Mutating an antibody Fv against the Haemophilus influenzae TusC homolog

An exposed leucine, set between an aspartate and a tyrosine on a helix, marked this site on the TusC homolog from Haemophilus influenzae. All structures and binding outcomes here were computed, not measured.

Target sequence: MKIAFLFRTSPHGTSISREGLDAILAATAFCEPNDIGIFFIDDGVLNLIDNQQPEIIQQKDFIRTFKLLDLYDVEQRFICTASLQKFKLDNRELILSCEKIDRSLLLEKLNQAGKLFTF

Starting Fv: VH: EVQLVESGGGLVQPGGSLKLSCAASGFTFSDYKMNWVRQAPGKGLEWVARIDPKSDRYDTYYADSVKDRFTISRDDSKNTAYLQMNNLKTEDTAVYYCARPKSPGSLNLEYWGQGTLVTVSS VL: QTVVTQEPSLTVSPGGTVTLTCGSSTGALTNRHRVNWVQQKPGQAPRGLIGSTTTRFSGTPARFSGSLLGGKAALTLSGVQPEDEAEYYCLLLNVDYNVFGGGTKLTVL

The predicted pose of the binder on its target:
């Protein structure tokens, strides 16, 4: 894994999550798909939770952009189980597919990346 | 061994309905997107519909030519995808194939069934 | 209303080289597009050959290669065999919809 994209912050009231997805899409022009990893930890797990009707437009754009990563074969996607448990979301369905892993394994994978971009 | 077996084709009058089934084996069906593709006699392939897995919200997508008349669905407990076809027209006459992508995240179709014939004729 | 265009038919001698093309009505194809090549031999179900424009599937013979060429996707067969006589479809992939080309009938003479 050459590049890791880490989502640590809540989607509320910011464009940071959209900026993170745009950076991942840009990276697909330079990197093989197997060299890219996407990680959700801490408040970042809220990006993958259905936040109801007021955010329909932004969440639809997020879902569509994330599905666009399927077109580019970006399959390495991970979400922290401990962070989900902290928000009592461990049984909630994610709006998009990610592999649920514990915090120690997530941090181990991040340490193996050549570059890390945090959002 | 990946296997896809379509069934439910037959002869139907215009305005009628049919439900096609695609029985899958040899892979973890619940992880994969599933597609229907059709081929009118003597014609080329036409993509019809896709259904995403549960992990992607079971989202569905349709070609404009069938939107609002066809419904793709799946039953992961039976390893089966379905295509409900309503208000059938003569131009819906085709062999209907189900197809599975290369990998769970992929849109690229690799494995195909042998197809089932639907004939819409008065 | 995206239209994907392929040569209706091509002829090649055994051992020869042929290139099939796949163009889109919406503009030039680039490395931001993804094309899936599908083979259908006479009387048979289709099978996938190449995904993501350039990647051979595990069962695809090495004589098949996918590329971008002059704003079109290209399928090149080098050292064509008689068994390659088939119809070849390109599928232009998208999140919301997918569009097949009209297909190229390859005759091996």
């Amino acid at each position: 894994m050459k590049i890791a994209f880490l989502f640590r912050t809540s989607p509320h009231g910011t464009s940071i999550s959209r900026e993170g997805l745009d950076a991942i899409l840009a990276a697909t022009a330079f990197c093989e798909p197997n060299d890219i990893g996407i990680f959700f930890i801490d408040d970042g797990v809220l990006n993958l939770i259905d936040n109801q009707q007021p955010e329909i437009i932004q969440q639809k754009d997020f879902i569509r952009t994330f599905k666009l990563l399927d077109l580019y074969d970006v399959e390495q996607r991970f979400i922290c189980t401990a962070s989900l448990q902290k928000f009592k979301l461990d049984n909630r369905e994610l709006i998009l597919s990610c592999e649920k892993i514990d915090r120690s394994l997530l941090l181990e994978k991040l340490n193996q990346a050549g570059k890390l971009f945090t959002f | 061994e990946v296997q896809l077996v379509e069934s439910g084709g037959g002869l139907v009058q215009p305005g009628g309905s049919l439900k096609l089934s695609c029985a899958a084996s040899g892979f973890t069906f619940s992880d994969y997107k599933m597609n229907w593709v059709r081929q009118a006699p003597g014609k080329g392939l036409e993509w019809v519909a896709r259904i995403d897995p549960k992990s992607d919200r079971y989202d569905t997508y349709y070609a404009d030519s069938v939107k609002d008349r066809f419904t793709i669905s799946r039953d992961d407990s039976k390893n089966t995808a379905y295509l409900q076809m309503n208000n059938l027209k003569t131009e819906d006459t085709a062999v209907y194939y189900c197809a599975r992508p290369k990998s769970p995240g992929s849109l690229n179709l690799e494995y195909w069934g042998q197809g089932t014939l639907v004939t819409v004729s008065s | 209303q995206t239209v994907v265009t392929q040569e209706p038919s091509l002829t090649v001698s055994p051992g020869g080289t042929v290139t099939l093309t796949c163009g889109s009505s919406t503009g030039a194809l680039t490395n931001r597009h993804r094309v899936n090549w599908v083979q259908q031999k006479p009387g048979q179900a289709p099978r996938g050959l190449i995904g993501s424009t350039t990647t051979r599937f595990s069962g695809t013979p090495a004589r098949f290669s996918g590329s971008l060429l002059g704003g079109k996707a290209a399928l090149t067969l080098s050292g064509v065999q008689p068994e390659d006589e088939a119809e070849y479809y390109c599928l232009l992939l998208n999140v919301d919809y997918n569009v097949f080309g009209g297909g190229t009938k390859l005759t091996v003479l």

H: and L: mark the binder's heavy and light chains, and unprefixed residues belong to the target. Numbering is sequential along each chain, not an antibody scheme. Each variant was made from the running best, initially the starting Fv.

H:Asp56Asn changed a CDR-H2 aspartate that hydrogen-bonded to Lys67 and Ser97 and sat near the like-charged Asp70. Relative to the running best, the predicted interaction was neither stronger nor weaker. The asparagine kept only a bond to the Ser97 backbone, so lost bonds may have offset any relief from repulsion.

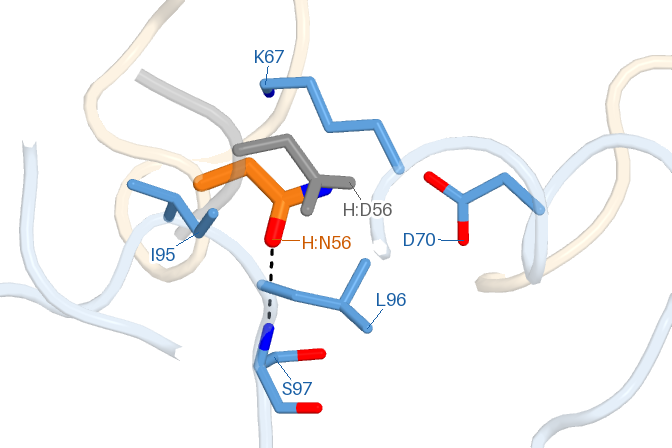
H:Asp56Asn with Lys67, Asp70 and Ser97, showing the old side chain in gray, the new in orange and target residues in blue. Each close-up shows one of several predicted models, with close polar atoms joined by dashes; only those that persist from model to model count as bonds in the text.

L:Asp96Trp replaced the CDR-L3 salt-bridge partner of Arg64. It was expected to leave the complex about as stable as before. The tryptophan rested against Leu68, apparently an even trade of charge pairing for hydrophobic contact.

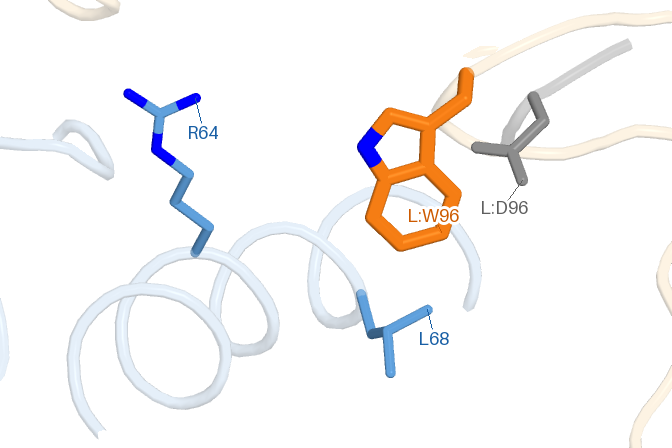
L:Asp96Trp with Arg64 and Leu68.

L:Val95Glu altered a CDR-L3 valine lying against Lys67 and Leu68. Affinity was estimated to be far lower than that of the running best. No reliable pose emerged, so the cost of putting a carboxylate against nonpolar surface is only a plausible explanation.

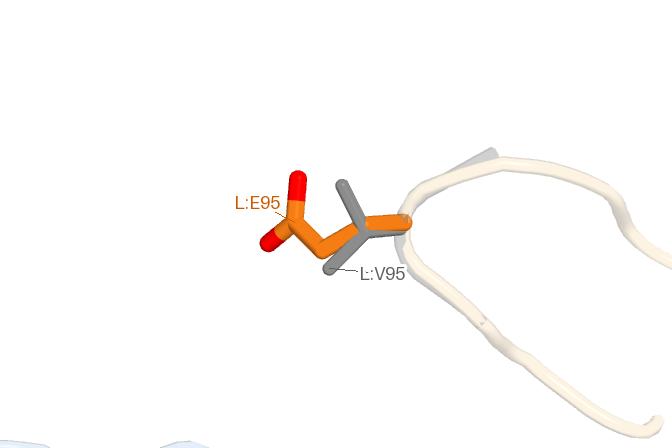
L:Val95Glu, with the old binder laid onto the new pose and no target residue close enough to draw.

H:Leu107Ile swapped a CDR-H3 leucine touching Leu71 for its isomer. This was predicted to be unfavorable for binding. Isoleucine still reached Leu71, but L:Arg32 lost its bond to Thr28 and its packing against Tyr72. Branching nearer the backbone may have shifted the fit.

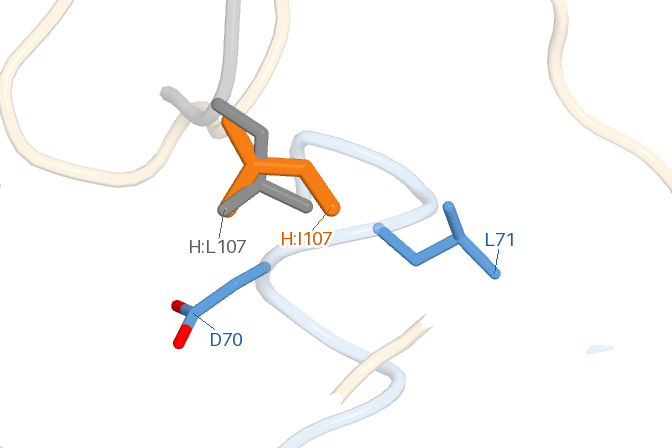
H:Leu107Ile with Asp70 and Leu71.

L:Ser52Arg lengthened a CDR-L2 residue that hydrogen-bonded to Asp73. Versus the running best, this variant was predicted to be the weaker binder. The arginine formed salt bridges with Glu32 and Asp73 and touched Pro33, yet L:Arg32 lost the same Thr28 and Tyr72 contacts, and H:Tyr61 let go of Lys67. Accommodating it perhaps cost more than the bridges returned.

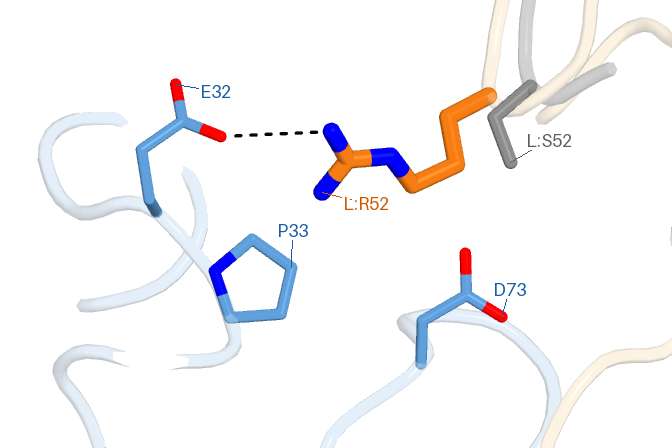
L:Ser52Arg with Glu32, Pro33 and Asp73.

H:Ser103Gly removed a CDR-H3 side chain that hydrogen-bonded to Glu75. The binder's modelled hold loosened. Glycine made no consistent contact, suggesting that the bond mattered, though a floppier loop could also have contributed.

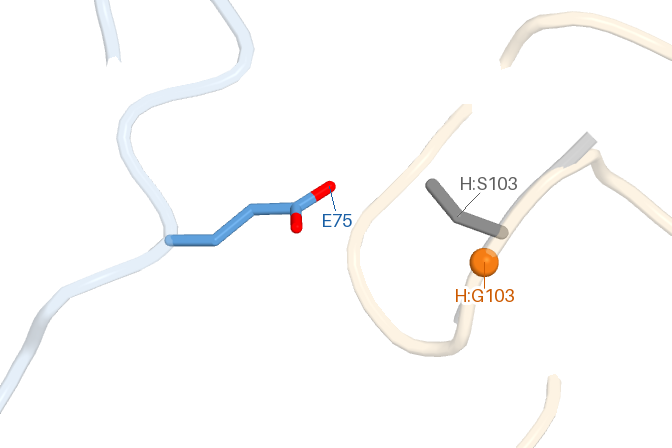
H:Ser103Gly with Glu75.

H:Ser55Tyr enlarged a CDR-H2 serine that touched Ser97 and bonded to it backbone to backbone. The computed interaction was about as strong as the running best's. Tyrosine stayed against Ser97 without that bond, so the ring seemed to find nothing new to grip.

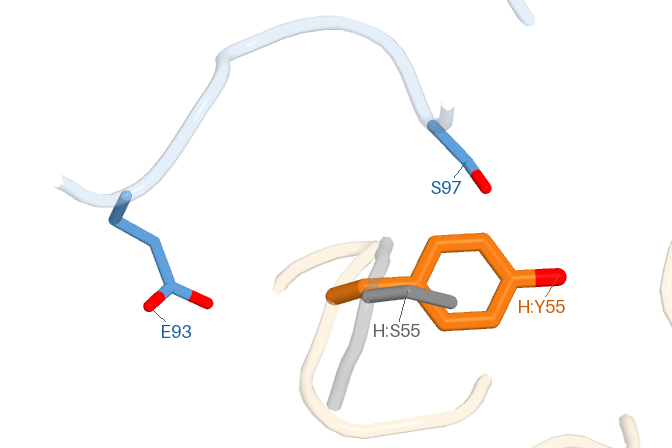
H:Ser55Tyr with Glu93 and Ser97.

H:Ser55Trp put a larger ring in place of the same serine beside Ser97. The complex was expected to be essentially unchanged in strength. Tryptophan likewise packed only against Ser97, suggesting a position that tolerated bulk without rewarding it.

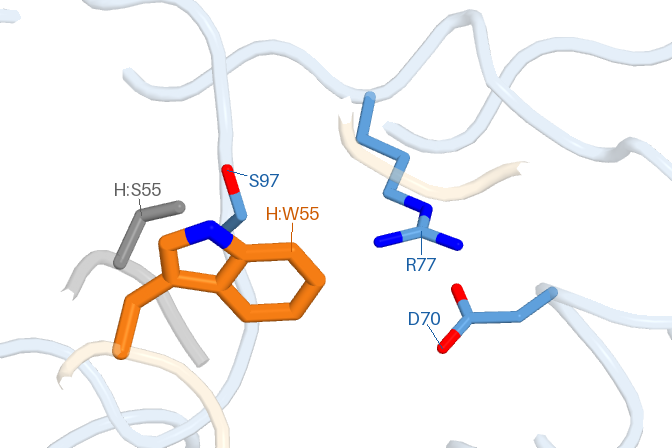
H:Ser55Trp with Asp70, Arg77 and Ser97.

H:Ser103Tyr replaced the serine bonded to Glu75. Estimated affinity was close to that of the running best, still the starting Fv. Tyrosine lay against Asp73 and Glu75 and hydrogen-bonded to Asp73. Taken with the glycine result, this suggested that either hydroxyl side chain could serve this acidic patch.

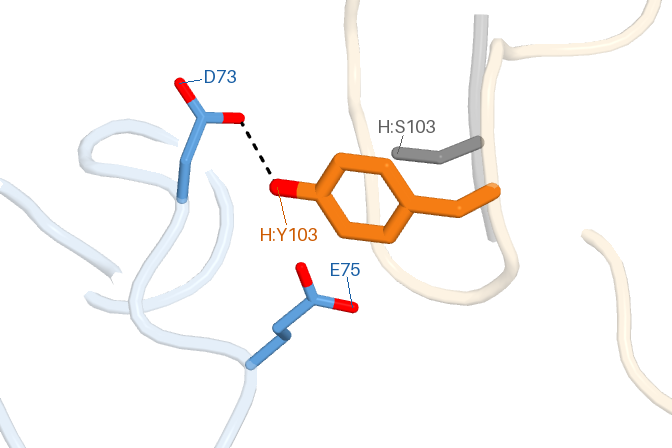
H:Ser103Tyr with Asp73 and Glu75.

H:Gly105His added a side chain where CDR-H3 only grazed Asp70 and Glu75. It was predicted to favor binding and became the running best. Histidine packed against Glu75 and Arg77 and hydrogen-bonded to Arg77, probably filling unused space while sparing the existing contacts.

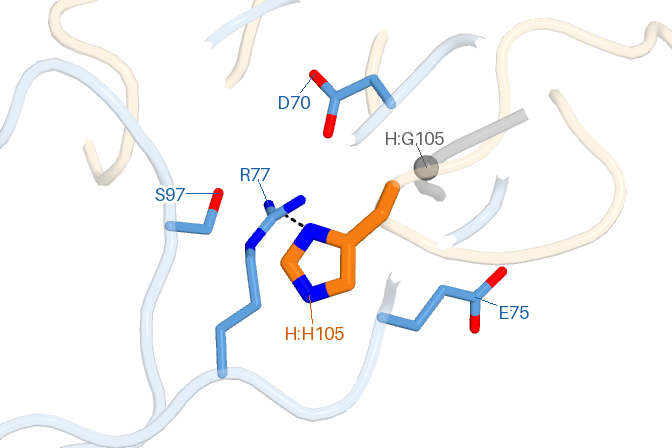
H:Gly105His with Asp70, Glu75, Arg77 and Ser97.

H:Lys33Asp reversed the charge of a CDR-H1 lysine that lay against Asp70 in a salt bridge. Versus the new running best, it was predicted to be a far weaker binder. The aspartate found no stable partner. Losing the bridge and facing one acid toward another likely explained the drop.

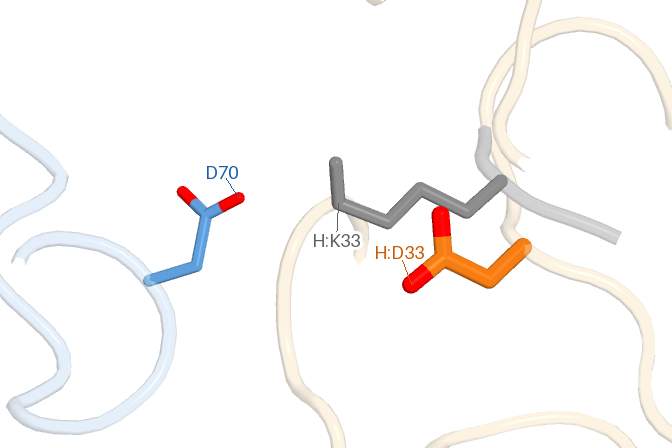
H:Lys33Asp with Asp70.

L:Arg34Phe replaced a CDR-L1 arginine lying across Leu71 and Tyr72. The computed hold loosened sharply. The complex could not be modelled with confidence, so no contacts explain the result, but a rigid ring was apparently no substitute for arginine's long, flexible, charged side chain.

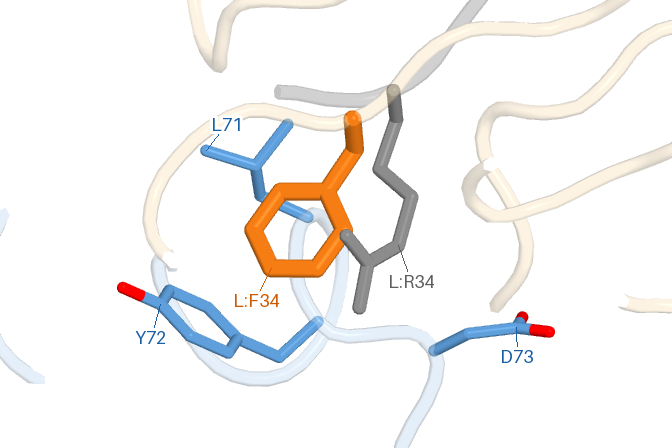
L:Arg34Phe with Leu71, Tyr72 and Asp73.

H:Asp56Trp changed the aspartate that, in the running best, bonded to Ser97 and remained near Asp70. The predicted interaction became slightly stronger, and the mutation was carried forward alongside H:Gly105His. Tryptophan hydrogen-bonded to Asp70 and spread over Phe66, Lys67, Asp70, Leu96 and Ser97. Since asparagine had been neutral, albeit in the starting Fv, reach probably mattered beyond removing the charge.

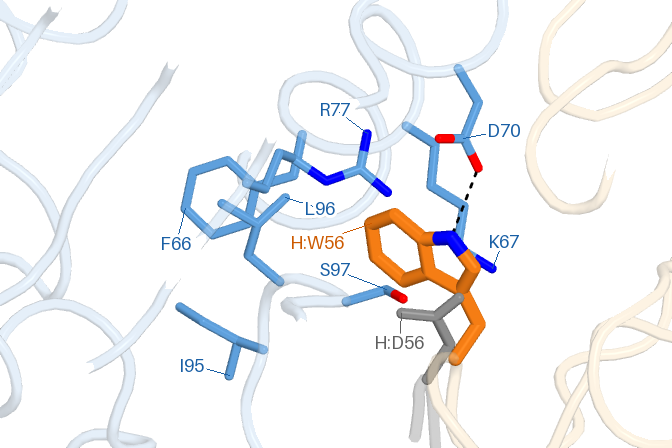
H:Asp56Trp with Phe66, Lys67, Asp70, Leu96 and Ser97.

H:Trp56Gln exchanged that broadly packed ring for a slimmer amide. It was expected to strengthen the complex and became the running best. Glutamine hydrogen-bonded to Asp70 and to both the side chain and backbone of Ser97, while packing along Ile95, Leu96 and Ser97. One methylene longer than asparagine, it seemed able to link the target's helix and loop through polar bonds.

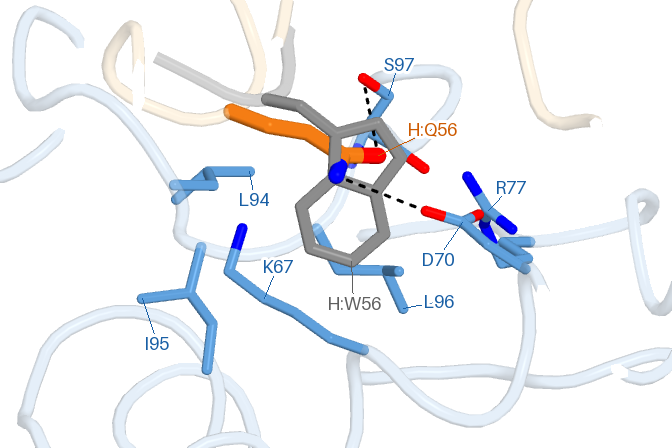
H:Trp56Gln with Asp70, Ile95, Leu96 and Ser97.

L:Asn94Leu put a hydrophobic side chain at a CDR-L3 position that only brushed Leu71. Affinity was estimated to be lower than that of the running best. The leucine made no lasting contact, while L:Leu93 and L:Val95 picked up Leu71 and L:Val95 lost Lys67. The asparagine may have been helping to position the loop.

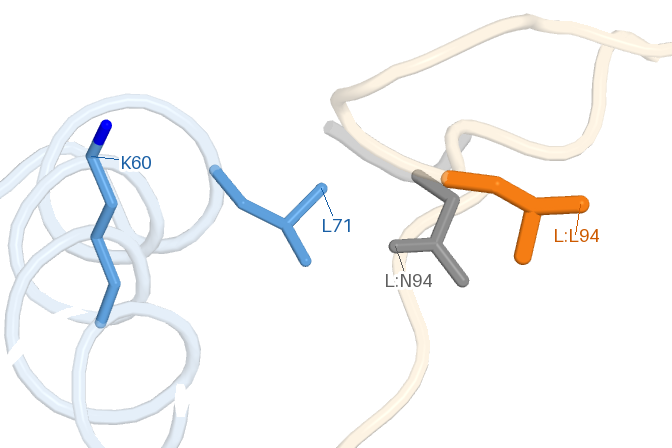
L:Asn94Leu with Lys60 and Leu71.

H:His105Tyr replaced the histidine that lay against Glu75 and Arg77 and bonded to the latter. It was computed to be neutral for binding, so histidine stayed. Tyrosine kept the packing and reached Ser97 but lacked the Arg77 bond, suggesting that a ring filling this space mattered more than that particular bond.

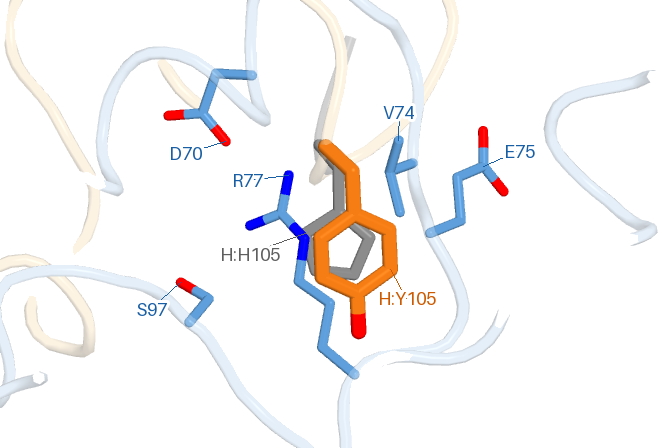
H:His105Tyr with Glu75, Arg77 and Ser97.

The overall best carried H:Gly105His and H:Asp56Gln, the latter reached by way of tryptophan. It was predicted to bind far better than the starting Fv, with a confidently modelled interface.

Final Fv: VH: EVQLVESGGGLVQPGGSLKLSCAASGFTFSDYKMNWVRQAPGKGLEWVARIDPKSQRYDTYYADSVKDRFTISRDDSKNTAYLQMNNLKTEDTAVYYCARPKSPHSLNLEYWGQGTLVTVSS VL: QTVVTQEPSLTVSPGGTVTLTCGSSTGALTNRHRVNWVQQKPGQAPRGLIGSTTTRFSGTPARFSGSLLGGKAALTLSGVQPEDEAEYYCLLLNVDYNVFGGGTKLTVL

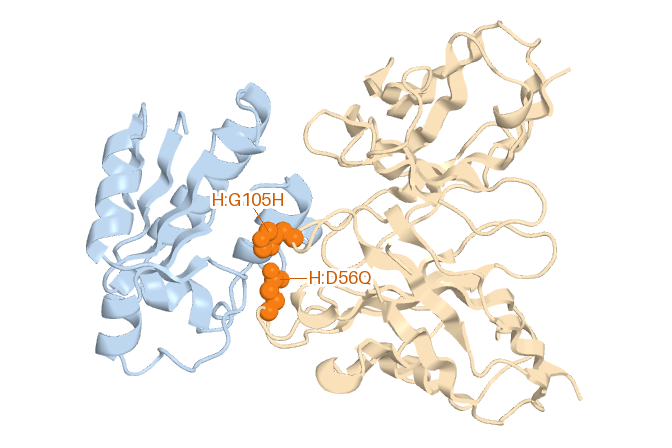
The whole final complex, with the target pale blue, the binder pale orange and the side chains from H:Asp56Gln and H:Gly105His as orange spheres.

The predictions favored a binder that covered the helical patch of Leu68, Leu71 and Tyr72 with L:Val95, H:Leu107 and L:Arg34. Shape appeared to count here, since even isoleucine for leucine fared worse. Beside that patch, they favored a positive charge at H:33 facing Asp70, while H:Asp52 and H:Asp59, neither of them mutated, paired with Lys67. The predicted gains came from a neutral polar side chain at H:56 long enough to span Asp70 and Ser97, and from a ring at H:105 against Glu75 and Arg77. A hydroxyl-bearing residue suited H:103, and H:55 and L:96 accepted aromatics without benefit.

The predictions argued against acids at H:33 or L:95, phenylalanine at L:34, arginine at L:52, glycine at H:103 and leucine at L:94. They favored new contacts that left the surrounding interface in place.